The target was the YlqD protein from Sinobaca.

Target sequence: MNIIKKVTVKHVLTESLREKMLADFGKQKKKLQTEIEQLRFQLQKYKKSNGQSNQQAVDRLGQEAKKREDKNDKLDKQITRLKDLAVGTEISFGQVDQVKDVQVGDAWIGGSREEIIVKDQRVIEIRAVEAEDTNGMV

Starting minibinder sequence: MKTRNELKEEFKEKFDDLLDEYQDIVDERYDELEDSGDEDAADNLALNFQIFRSFANDIVDEFLEKLD

Structure prediction before any mutation:
């Protein structure tokens, strides 16, 4: 009988990967700051005008600017977190499905898991992770 | 008529815009996880997508470099 088991994929943080991710964060932040500046400039123009629909435009532009400011704050949080991770950290990268054949008489070890370890776009290890036993206090 | 270099720059810009569109989807899911109190899953999701962006950028940049 075939069953589906989840296999965790993990990426090893290398200095090369960290540098590439930080460079991309910087690019994203620069684009957001440019957009925020443009929205703030448009907002100031509408606030100085006495046009009939200006309040709706002011509210919309304000919401768009705040959305981008919130994104920028998230990027800052993610940058800090990335900088605090040690090289060699294994970052969980979701799960994939494994088809496994199970027969009568097979040992059932309570959902043992396998992990696929990726480093710099290469699978470097496939390891078995034993399910934690209930009474293993050592 | 666009030069080869202008086409390469236009392609890279469109690719970056596609990544930004997917970033918006990831950010919405991030907010959902944070709002439900699953902060570790939210942070891991954000980190996963940045790893993906790094892989995607490497593939595209390598290809564009080989067109020179």

All structures and outcomes described here were computed, and none was confirmed by experiment.

The first mutant, F52S, was a poorer predicted binder than the starting design, which remained the incumbent. F52, in the binder's second helix, only grazed target F93, whereas the serine packed against it. These contacts did not explain the loss.

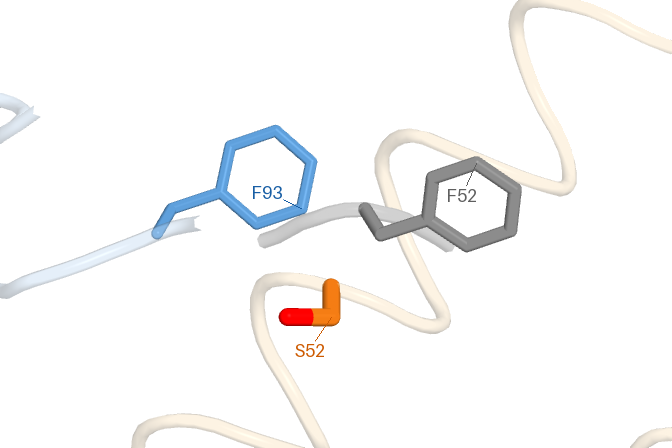
F52S beside target F93, with the old side chain in gray, the new one in orange and the target residue in blue. Each close-up shows one of several predicted models, with close polar atoms joined by dashes; the text goes by what most predictions agree on, which may be fewer bonds.

With Q50F, predicted binding was far weaker. Q50, also in the second helix, had rested against target F25 and hydrogen-bonded to target Q28. The phenylalanine could not be placed reliably, but a rigid ring with no hydrogen-bonding group probably suited this partly polar site badly.

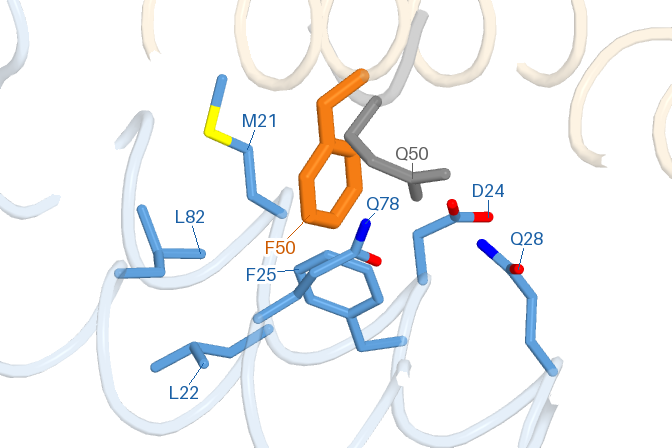
Q50F with target M21, D24, F25, Q28 and neighboring residues.

D43F came out ahead in the prediction and became the incumbent. The second-helix aspartate had formed a salt bridge with target R81, while the phenylalanine lay against target Q78, R81 and L85. Target R81 found new partners in the side chain of binder D40 and the backbone of binder E39, and binder Y30 reached target Q78. Broader nonpolar packing, with the arginine still paired, apparently outweighed the packing lost at target K20 and M21.

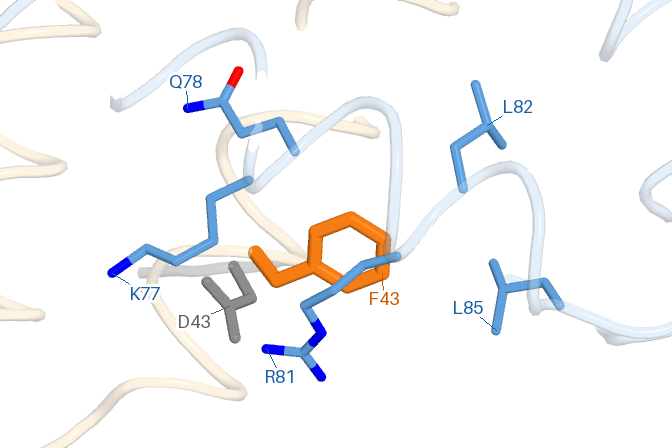
D43F with target K77, Q78, R81, L82 and L85.

Predicted affinity fell when R53W was added to this incumbent. Binder R53, on the second helix, had contacted target D24 and Q28 and formed a salt bridge with the aspartate. Tryptophan kept only the packing on target D24, which also lost its hydrogen bond from binder Q50. New contacts elsewhere with target K20 and M21 seemed not to compensate for depriving the carboxylate of these polar partners.

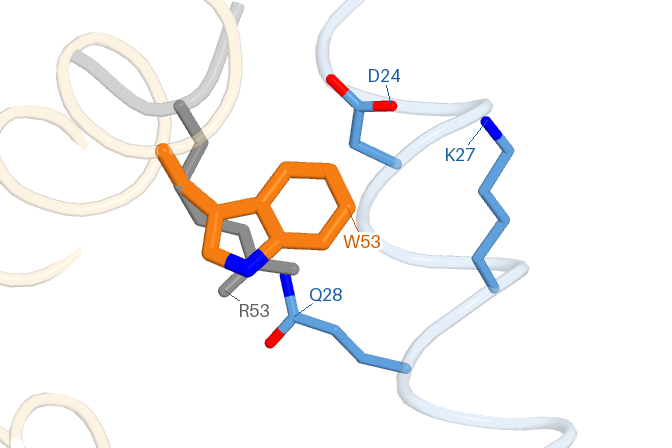
R53W with target D24, K27 and Q28.

F43Y was predicted to impair binding, so F43 was retained. Tyrosine touched target R81 but not Q78 or L85, and the contacts that binder Y30, E39 and D40 had gained with phenylalanine disappeared. The added hydroxyl may have kept the ring from settling against the nonpolar surface around target L85.

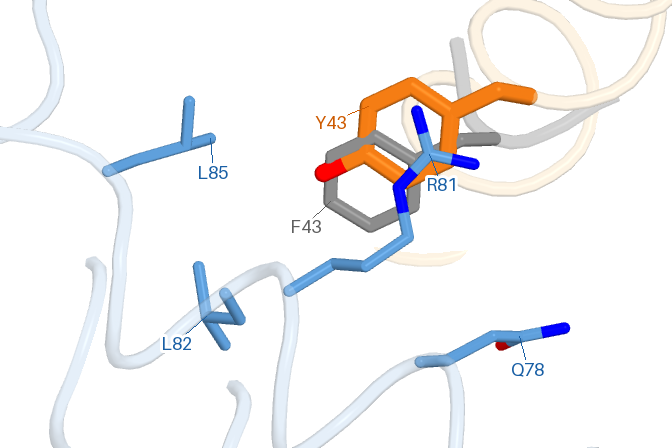
F43Y with target Q78, R81, L82 and L85.

A46Q left predicted binding about the same and was not kept. The second-helix alanine touched target Q78, and glutamine added a hydrogen bond to that residue and packing on target F25. Contacts elsewhere were both gained and lost, and the losses, including the hydrogen bond from binder Q50 to target D24, may have offset the gains.

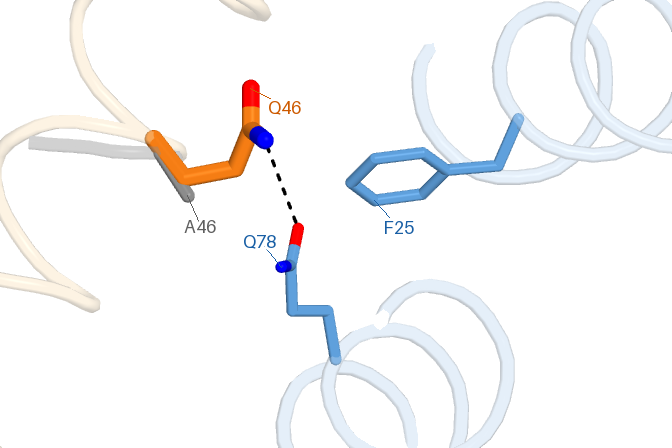
A46Q with target F25 and Q78.

F52S, now made in the D43F background, came out level with the incumbent and was set aside. Both side chains made only glancing contact with target F93, and binder F55 lost its contact with target H11. The cost of this change in the starting design thus appeared to depend on the surrounding sequence.

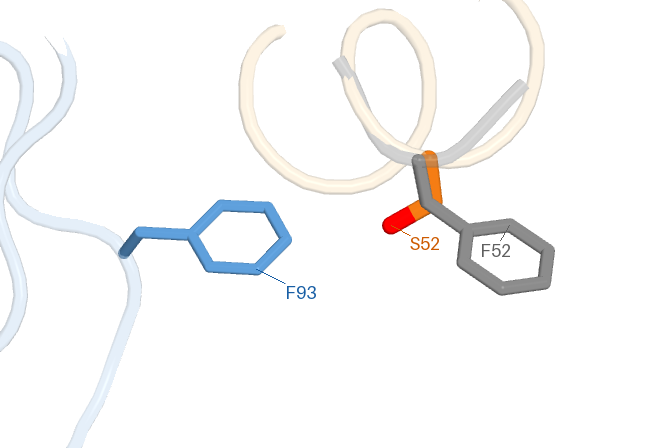
F52S with target F93.

N44L made no appreciable difference to predicted affinity. The asparagine, in the second helix, hydrogen-bonded to the backbone of S92 in a target strand, and leucine packed on that residue instead. The exchange of a polar contact for a nonpolar one seemed roughly even, and N44 stayed.

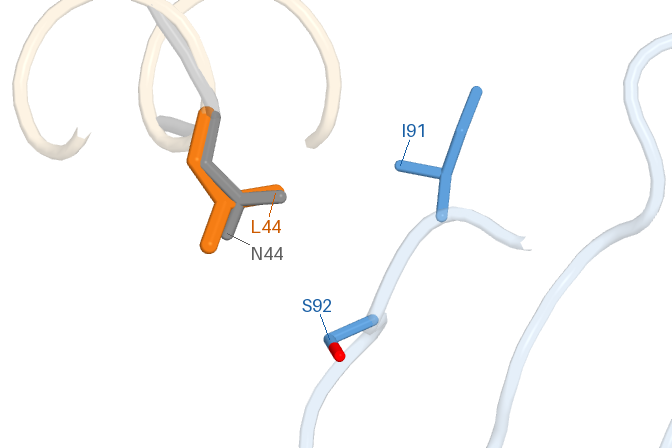
N44L with target I91 and S92.

The A46T mutant was neither a better nor a poorer predicted binder, and alanine was retained. Like glutamine, threonine reached target F25 and hydrogen-bonded to target Q78. Binder I51 gained contact with target L17, while binder Y30 lost contact with target Q78. Neither larger polar residue at position 46 turned its extra contacts into a net benefit.

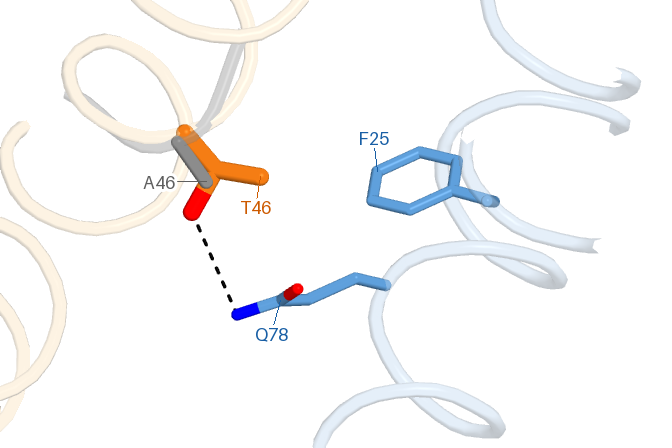
A46T with target F25 and Q78.

Predicted binding was essentially unchanged by F55L, which was not carried forward. F55, further along the second helix, lay against target H11 and Q121, and leucine kept only the latter contact. This suggested that the ring's contact with the histidine contributed little.

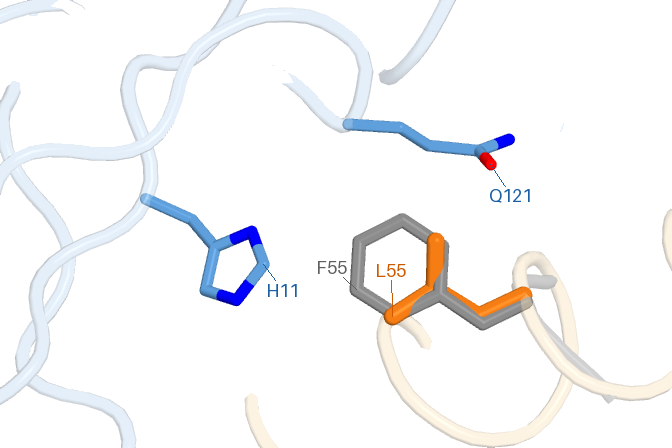
F55L with target H11 and Q121.

I51L roughly matched the incumbent in the prediction and did not replace it. The second-helix isoleucine sat against target H11, I91 and F93, and leucine extended this largely hydrophobic cluster to target L17 and M21. Other contacts shifted both ways, and the loss of hydrogen bonds from binder N44 and Q50 may have cancelled the wider packing.

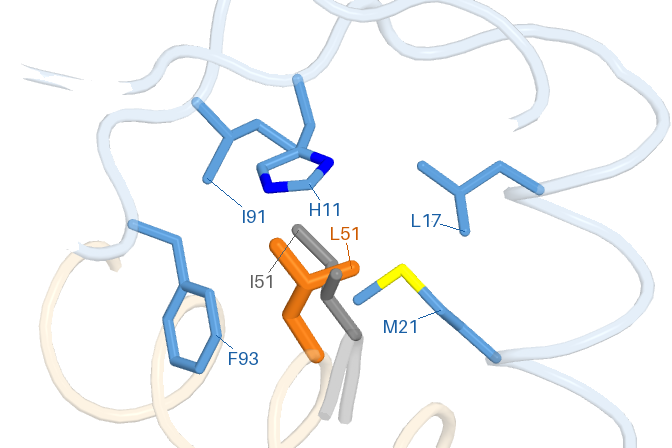
I51L with target H11, L17, M21, I91 and F93.

R53P caused a large fall in predicted affinity. Proline made no persistent contact with the target, giving up the arginine's salt bridge to target D24 and its packing on target Q28. Binder Q50 and I51 lost contacts as well. Proline lacks the backbone amide hydrogen that a helix uses, so distortion of the second helix could explain why it fared worse than tryptophan.

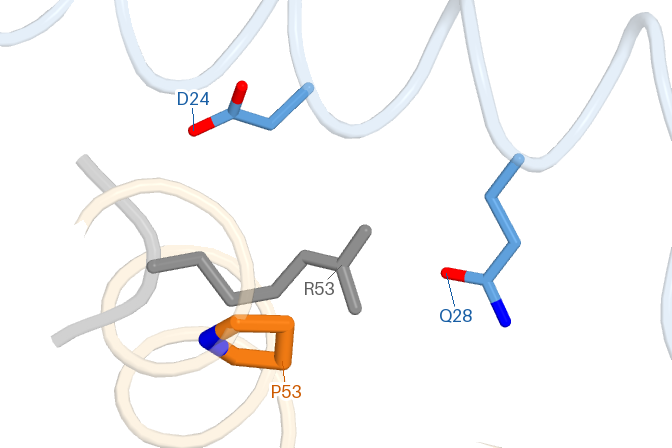
R53P with target D24 and Q28.

Q50R was predicted to improve binding, and D43F+Q50R became the incumbent. Arginine preserved the glutamine's packing on target M21 and F25 and its hydrogen bond to target Q28, while replacing the hydrogen bond to target D24 with a salt bridge. Binder Q23 also came to rest on target Q28. A flexible aliphatic stem with a charged tip plausibly served both the nonpolar and the acidic parts of this site, as phenylalanine could not.

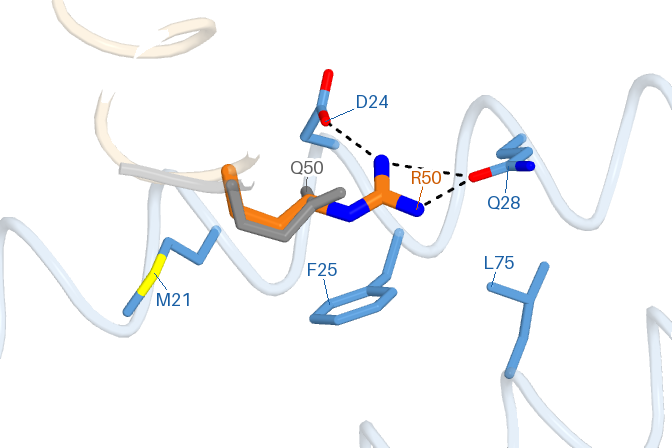
Q50R with target M21, D24, F25, Q28 and L75.

Against the new incumbent, I51M had little effect on predicted binding and was dropped. Methionine kept the isoleucine's contacts with target H11, L17, I91 and F93 and added target M21. Binder F52 and F55 gained packing on target F93, but hydrogen bonds to target S92 and Q121 were lost. As with leucine, the site appeared to tolerate another aliphatic shape without rewarding it.

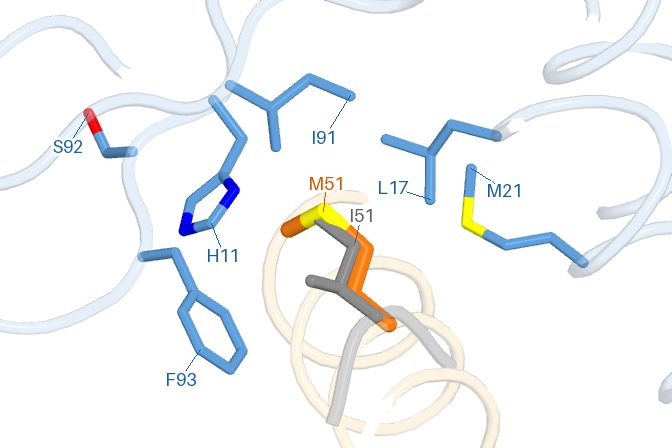
I51M with target H11, L17, M21, I91, S92 and F93.

Q23E came out about even in the prediction, and Q23 stayed. This first-helix glutamine lay against target Q28, whereas glutamate hydrogen-bonded to it and formed a salt bridge with target K71. However, binder D24 lost its own bridge to that lysine, and binder R53 lost its bridge to target D24. The new charge seemed mainly to redistribute ion pairs.

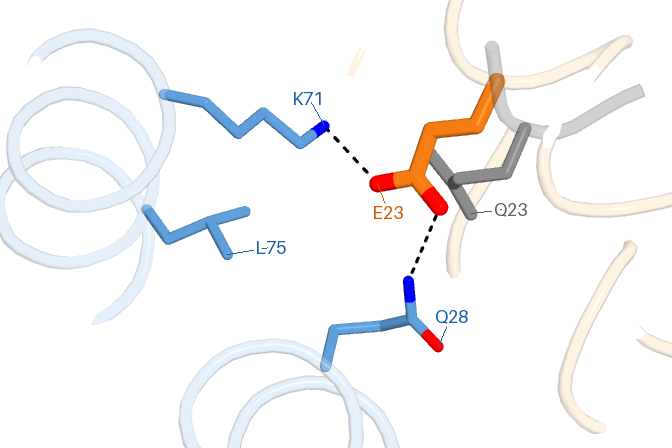
Q23E with target Q28, K71 and L75.

With N57S, predicted affinity held steady, and the incumbent stood. The second-helix asparagine only brushed target D24, and the shorter serine made no lasting contact, consistent with a peripheral position that contributed little.

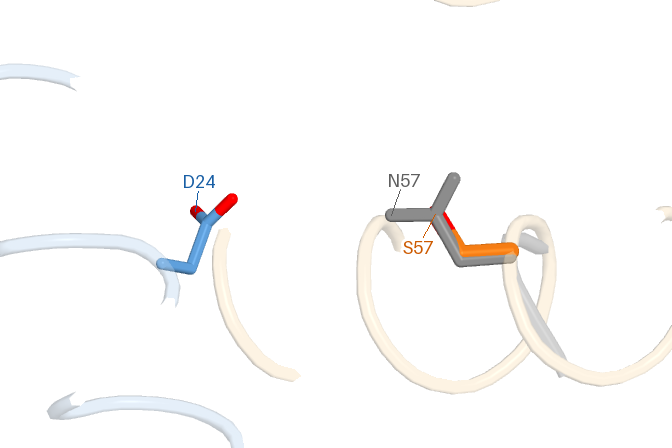
N57S with target D24.

The best design overall was D43F+Q50R, a far better predicted binder than the starting design, with a confidently modelled interface.

Final sequence: MKTRNELKEEFKEKFDDLLDEYQDIVDERYDELEDSGDEDAAFNLALNFRIFRSFANDIVDEFLEKLD

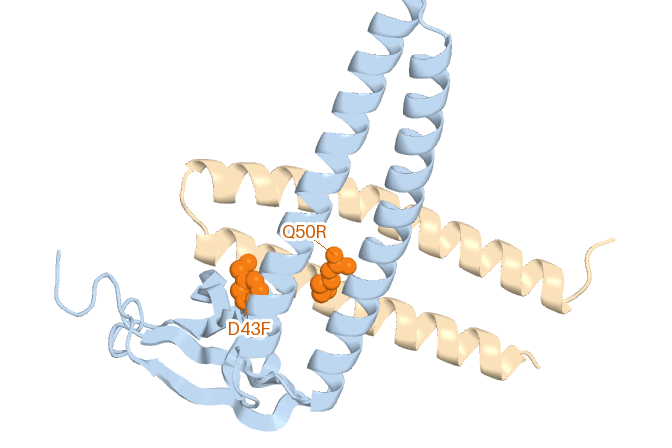
The final complex, with the target in pale blue, the binder in pale orange and the side chains changed by D43F+Q50R as orange spheres.

Taken together, the predictions favored a second helix that matched the target's mixture of nonpolar and charged surface. Binder position 43 did best with phenylalanine, which in the final design lay against target Q78, R81, L82 and L85 while binder D40 paired with the arginine. Positions 50 and 53 did best with arginines directed at target D24, with R50 also covering target M21 and F25. At position 51, isoleucine, leucine and methionine served about equally against the patch around target I91 and F93. On the first helix, binder D20, D24, D27, D31 and E34 paired with the target lysines K31, K71, K74 and K77, although these acids were never varied.

The predictions disfavored aspartate or tyrosine at binder position 43, phenylalanine at 50, tryptophan and especially proline at 53, and, in the starting background, serine at 52. The changes tried at 23, 44, 46, 55 and 57 were about neutral, and added contacts often brought no predicted gain when others were lost alongside them.